Sequence changes in a minibinder against a bacterial DUF4286 domain-containing protein

The target was a DUF4286 domain-containing protein from Bacteria, with the sequence: MFVFTVRVEMEKSHAEQWYKFMTQKHIQDVLDTNYFEKAELEIVLSDNDETSRFVSRYYFIEMELYERYLTKYAPKLRAEHSELFGDKVKAERTVSELKEYCFT

The starting binder was: EIFDKIYKLILNLKNKYYRIVFGRPREKRKDDDDDDDKKKKKIIYYYDVYLKDKDGNELLAFESERYKEKQ

All structures were computed, and every effect came from comparing predicted interfaces rather than from measurement.

Applied to the starting binder, I6->L, Y17->W and Y47->R were predicted to be highly detrimental to binding and were discarded. The mutant could not be placed reliably on the target. Binder I6 and Y17 had made only marginal contact, whereas Y47, in the second strand, had lain against target Q28 and L31 and hydrogen-bonded to D32 and the Q28 backbone. Losing that ring was a plausible cause, though it was not tested alone.

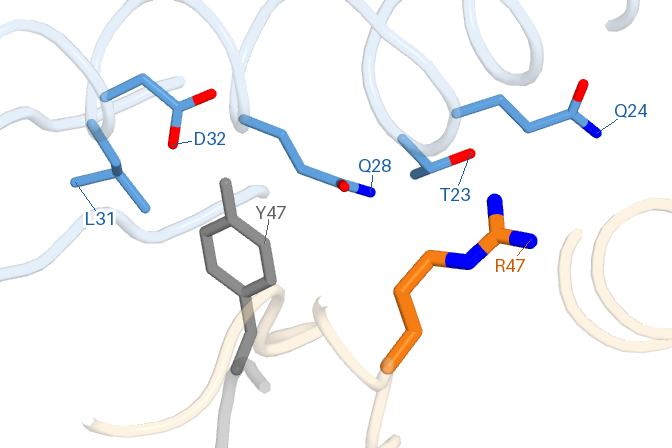
Y47->R overlaid on the earlier pose near target Q28, L31 and D32, with the old side chain gray, the new one orange and target residues blue. Dashes in these pictures mark polar contacts in a single prediction; the discussion ignores those that don't recur across predictions.

The mutant with F22->M, R24->P and Y45->R was predicted to bind better and became the running best. In the binder's first strand, flexible M22 kept the backbone hydrogen bond to target A39 and the contact with I27, trading T23 for Q28 and L31. P24 still touched target E37 but gave up the arginine's salt bridge and hydrogen bonds. R45, in the second strand, formed a new salt bridge with target D32. The three contributions could not be separated.

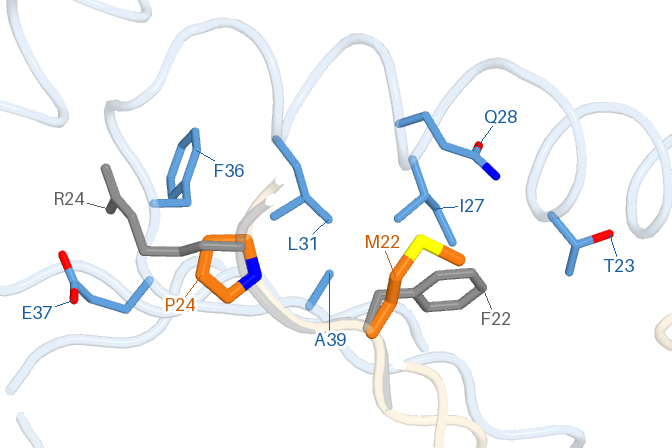
F22->M and R24->P with target I27, Q28, L31, E37 and A39.

In this binder, E1->L, F3->P, G23->M and R66->N sharply reduced predicted binding and were dropped. No dependable complex emerged. Binder E1 and G23 had only grazed the target, but F3, in the helix, had contacted target Y19 and T23, and R66, in the third strand, had paired with target D29 and D32. Proline lacks a backbone NH and asparagine lacks a charge, so either could have contributed.

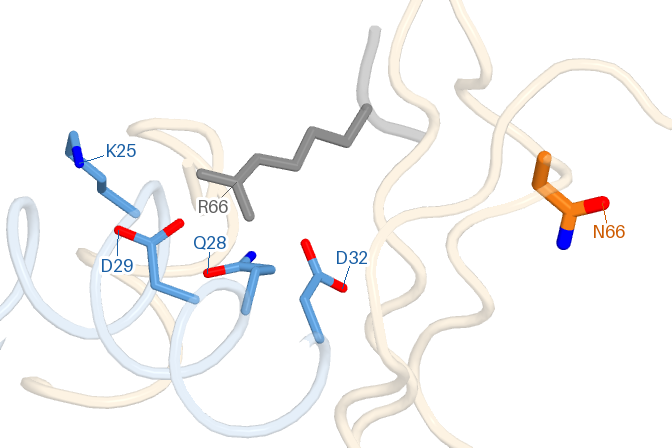
R66->N overlaid on the earlier pose near target K25, Q28, D29 and D32.

The F3->H, Y7->I, I10->L mutant showed reduced predicted binding and was not kept. All three changes lay in the binder's helix. H3 lost steady contact, and L10 only brushed target Y19 and I43. Binder Y7 had reached target E16, Y19, I43 and F54, whereas the smaller I7 met just Y19 and K20. New contacts elsewhere, including a salt bridge from binder K14 to target D49, apparently did not make up for the thinner hydrophobic packing.

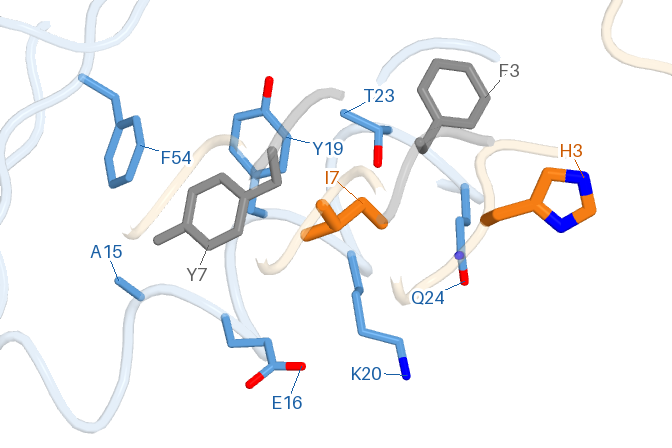
Y7->I and F3->H with target E16, Y19, K20, T23 and F54.

If tested, Y18->F, I20->L and Q71->N would be expected to come out about level with the running best, which was retained. In the binder's first strand, F18 gained a backbone hydrogen bond to target I43 and contact with L45, and L20 added contact with I43. Binder position 71 stayed clear of the target. Binder M22 lost its contact with target L31, which may have offset the gains.

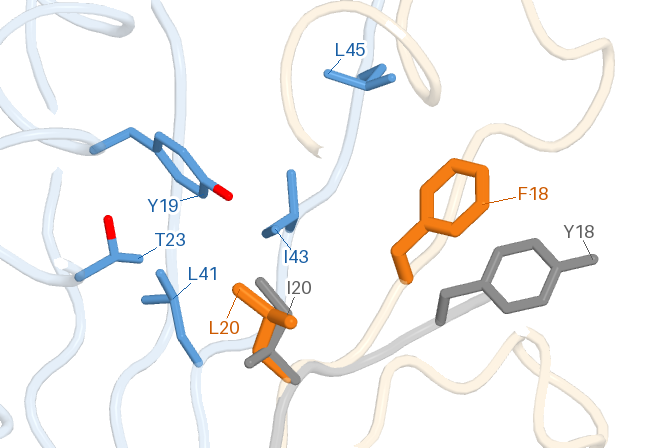
I20->L and Y18->F with target Y19, L41, I43 and L45.

E1->M, Y18->W and R19->E, within the binding region, strongly disfavored predicted binding and were rejected. The model found no convincing arrangement. Binder E1 and Y18 had made little contact, but R19 had formed a salt bridge with target E40 and rested against E42. A glutamate there would face two like charges, a likely penalty, although the bulkier W18 could also have interfered.

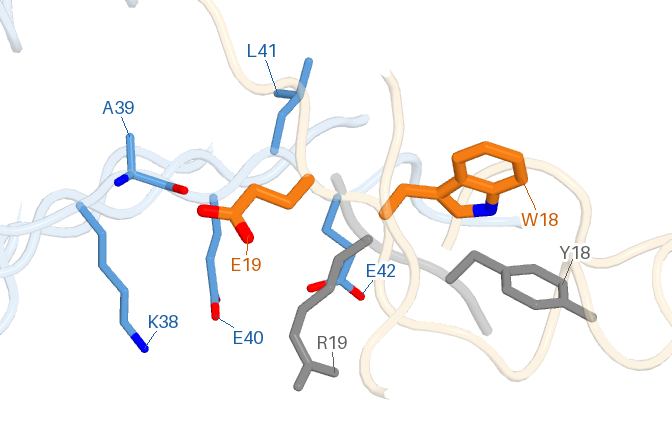
R19->E and Y18->W overlaid on the earlier pose near target E40, L41 and E42.

Applied together, N15->S, Y17->R and Y18->F were predicted to be roughly neutral for binding and were not adopted. Binder S15, in a loop, came only faintly into contact with target L45. R17 lost the tyrosine's hydrogen bond to target E42 without forming a salt bridge, and F18 touched the target as lightly as Y18 had.

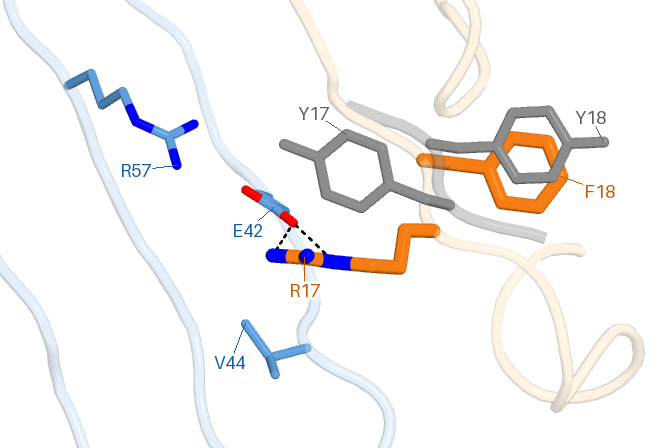
Y18->F and Y17->R with target E42, V44 and R57.

Compared with the running best, the mutant with Y7->W, R19->N and Y47->V was predicted to be far worse and was set aside. Its position on the target was uncertain. Three binder contact points had changed at once: Y7 against target Y19 and its neighbors, R19 against E40, and Y47 against Q28, L31 and D32. Tryptophan may have been too large, asparagine could not form a salt bridge, and valine offered neither ring nor hydroxyl.

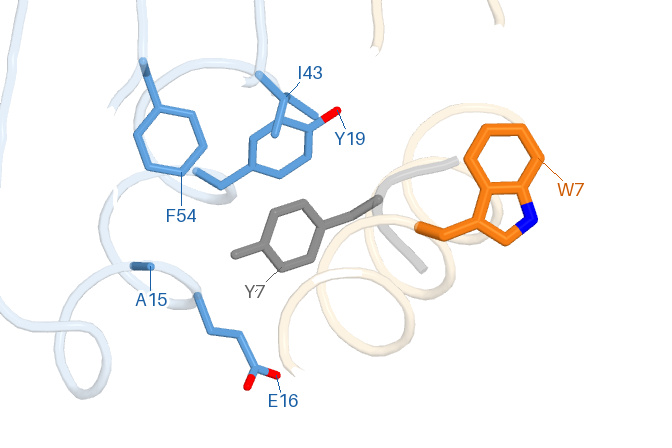
Y7->W with target E16, Y19, I43 and F54.

In this binder, E1->Q, Y17->R, G23->I and S64->Y boosted predicted binding, and the mutant became the running best. Binder Q1 settled against target Q24, and this time R17 formed a salt bridge with target E42. I23 and Y64 made only glancing contact, while binder P24 gained target L31. The charge pair suited this acidic strand, but Y17->R had also appeared in a neutral mutant and could not be credited alone.

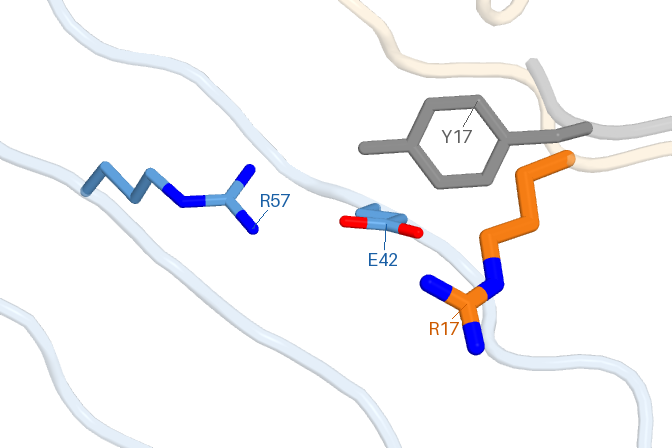
Y17->R with target E42 and R57.

The I10->E mutant showed greatly reduced predicted binding and was discarded. It yielded no trustworthy complex. Binder I10, in the helix, had rested on target I43, so this single change probably put a charge where a nonpolar side chain was needed.

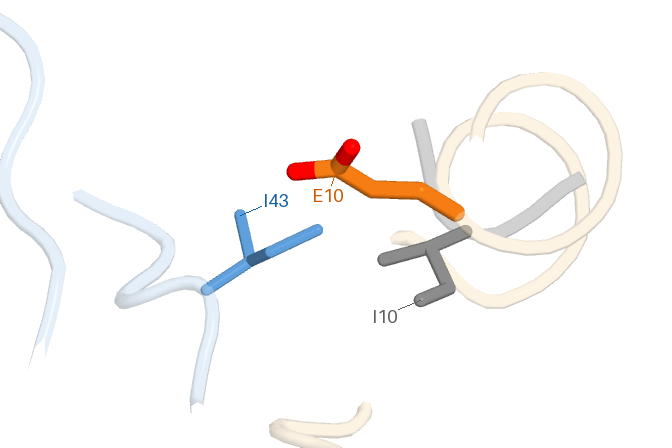
I10->E overlaid on the earlier pose near target I43.

If tested, F3->M would be expected to finish about even with the running best, so F3 was kept. Binder M3 preserved the backbone hydrogen bond to target Y19 and the contact with T23, and exchanged packing against Y19 for Q24. A sizeable nonpolar side chain seemed sufficient here, even without a ring.

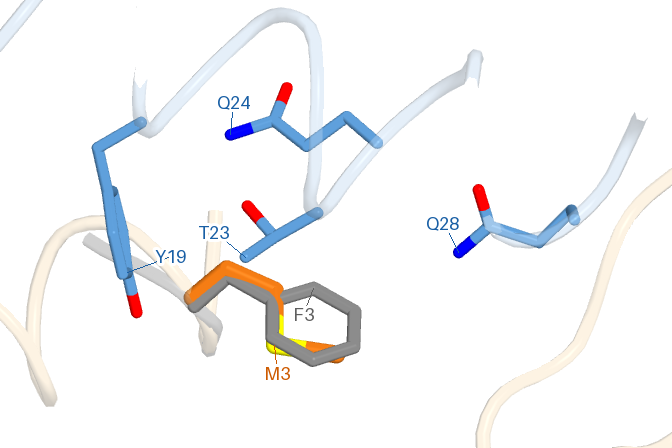
F3->M with target Y19, T23, Q24 and Q28.

I20->L, within the binder's first strand, favored predicted binding and was carried forward. Leucine kept the contact with target Y19 and the backbone hydrogen bond to L41, and also reached I43. Binder D4 gained target K20, Y18 gained L45, and K16 formed a backbone hydrogen bond with L45. Leucine's different branching may have seated the strand better. The earlier mutant containing it had been neutral, so the benefit appeared to depend on the surrounding sequence.

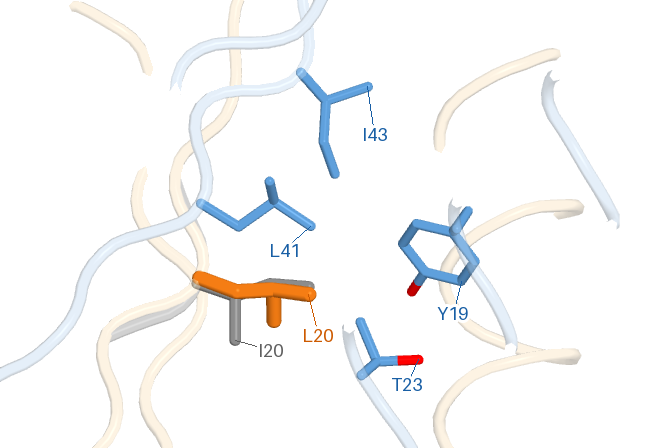
I20->L with target Y19, T23, L41 and I43.

Applied to this binder, K16->Y, L20->S and P24->F were predicted to be very detrimental to binding and were dropped. The binder shifted on the target. Y16, in a loop, lost both the backbone hydrogen bond to target L45 and the salt bridge with D47. Small, polar S20 left target Y19, L41 and I43 for E40 and E42, and F24 met K38 instead of L31 and E37. Binder F3 also lost target Y19. The pattern suggested that the strand had slipped out of register.

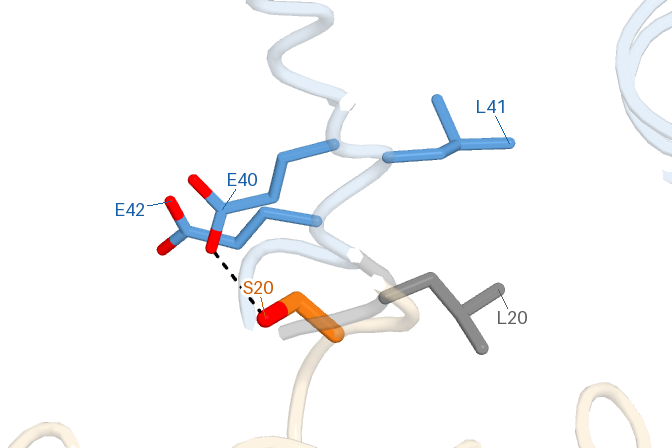
L20->S, with the earlier binder overlaid on the new pose, near target E40, L41 and E42.

Against the running best, Y18->R was predicted to be much worse and was rejected. No reliable binding mode remained. Binder Y18 had lain against target L45 while its backbone bonded to I43. Since phenylalanine had been tolerated, the likely problem was a charged side chain at a hydrophobic patch rather than loss of the hydroxyl.

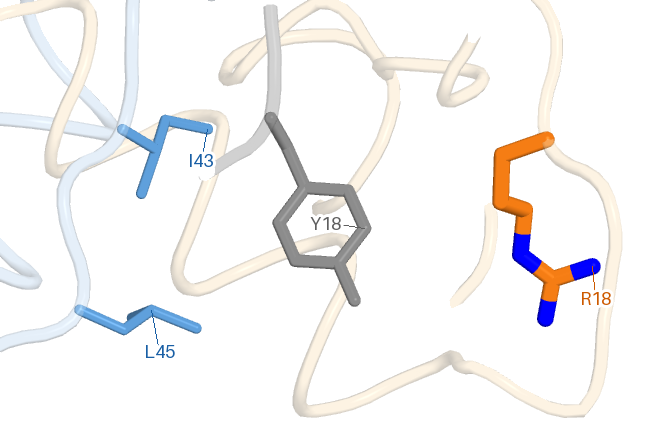
Y18->R overlaid on the earlier pose near target I43 and L45.

In this binder, D4->Q, L11->Y, K16->R and R17->K severely reduced predicted binding and were not kept. The complex could not be modelled with confidence. In the binder's helix, D4 had contacted target K20 and Q24, and L11 had touched L45. Binder K16 and R17 had paired with target D47 and E42, respectively, and both replacements kept the positive charge. The former contacts did not reveal which change was responsible.

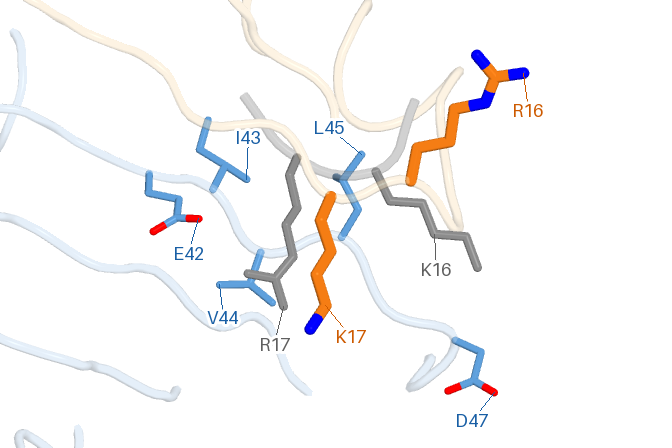
K16->R and R17->K with target E42, L45 and D47.

The F3->N, D4->H, K16->T mutant showed far weaker predicted binding and was set aside. It too lacked a credible placement. Polar N3 would be a poor substitute for the binder's ring against target Y19, T23 and Q24. H4 removed an acid beside target K20, and T16 could not form the salt bridge with target D47. Any of these might have mattered.

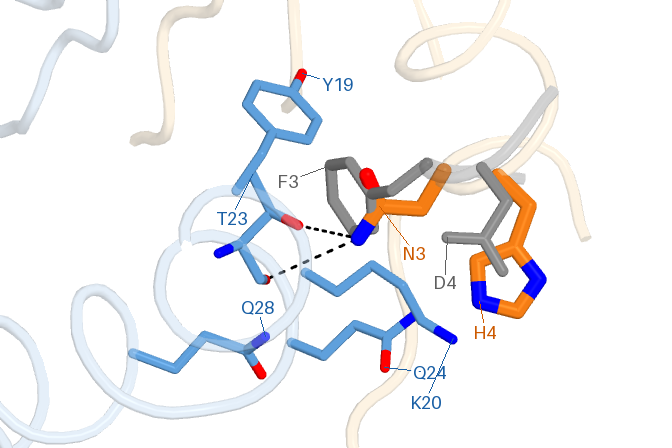
F3->N and D4->H with target Y19, K20, T23 and Q24.

If tested, Y18->F, P25->V and E27->A would be expected to come out ahead, and this mutant became the running best. Binder F18 kept the tyrosine's contacts with target I43 and L45. Neither V25 nor A27, both in a loop, touched the target steadily, but binder R26 between them gained hydrogen bonds to target N34 and the L31 backbone. Binder L20 exchanged target Y19 for T23, and R45 lost its packing against target D32. A loop rearrangement may have helped, though no change was isolated.

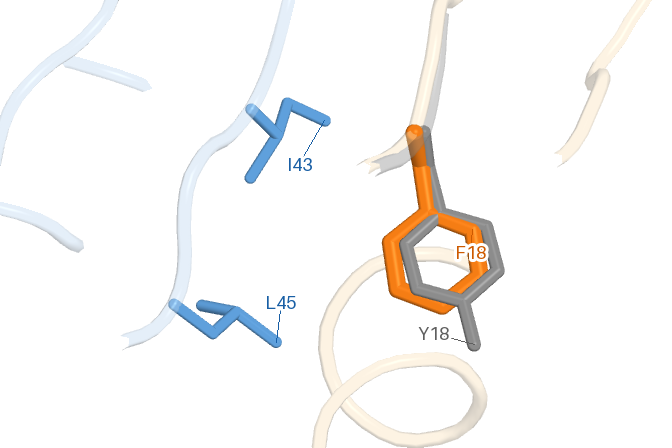
Y18->F with target I43 and L45.

That mutant was the best overall, with a confident modelled interface and far better predicted binding than the start. Its sequence was: QIFDKIYKLILNLKNKRFRLVMIPVRAKRKDDDDDDDKKKKKIIRYYDVYLKDKDGNELLAFEYERYKEKQ

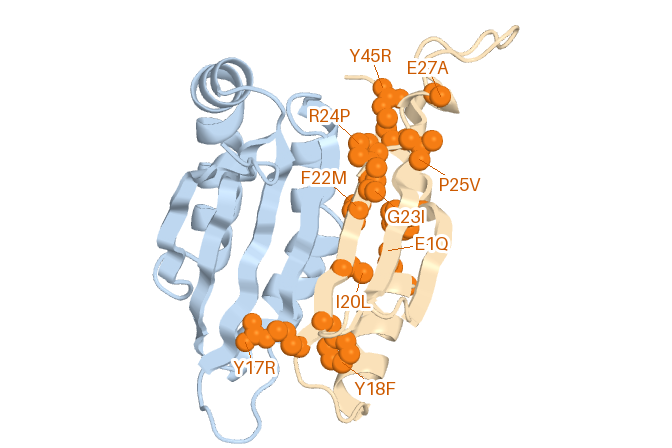
The final complex, with the target pale blue, the binder pale orange and side chains that differ from the start as orange spheres.

The predictions favored a binder strand running along the target's exposed strand, with binder positions 16, 18, 20 and 22 making backbone hydrogen bonds to target L45, I43, L41 and A39. They favored an aromatic residue at binder position 18, leucine at 20 and, in combination with other changes, methionine at 22 against target I27 and L31. The binder's helix supplied further nonpolar cover, with phenylalanine or methionine at 3, tyrosine at 7 and isoleucine at 10, facing target T23, Y19 and I43.

Around this core, the preferred designs matched target acids with positive side chains: binder K16 with D47, R17 with E42, R19 with E40, and R66 and K68 with the D29 and D32 patch, beside which binder Y47 covered target Q28 and L31. The clearest changes to avoid were glutamate at binder position 10 and arginine at 18, each predicted to be very damaging alone. Polar replacements at binder positions 3 and 20, and loss of Y7, K16, R19, Y47 or R66, were also disfavored, though only in mutants carrying several changes.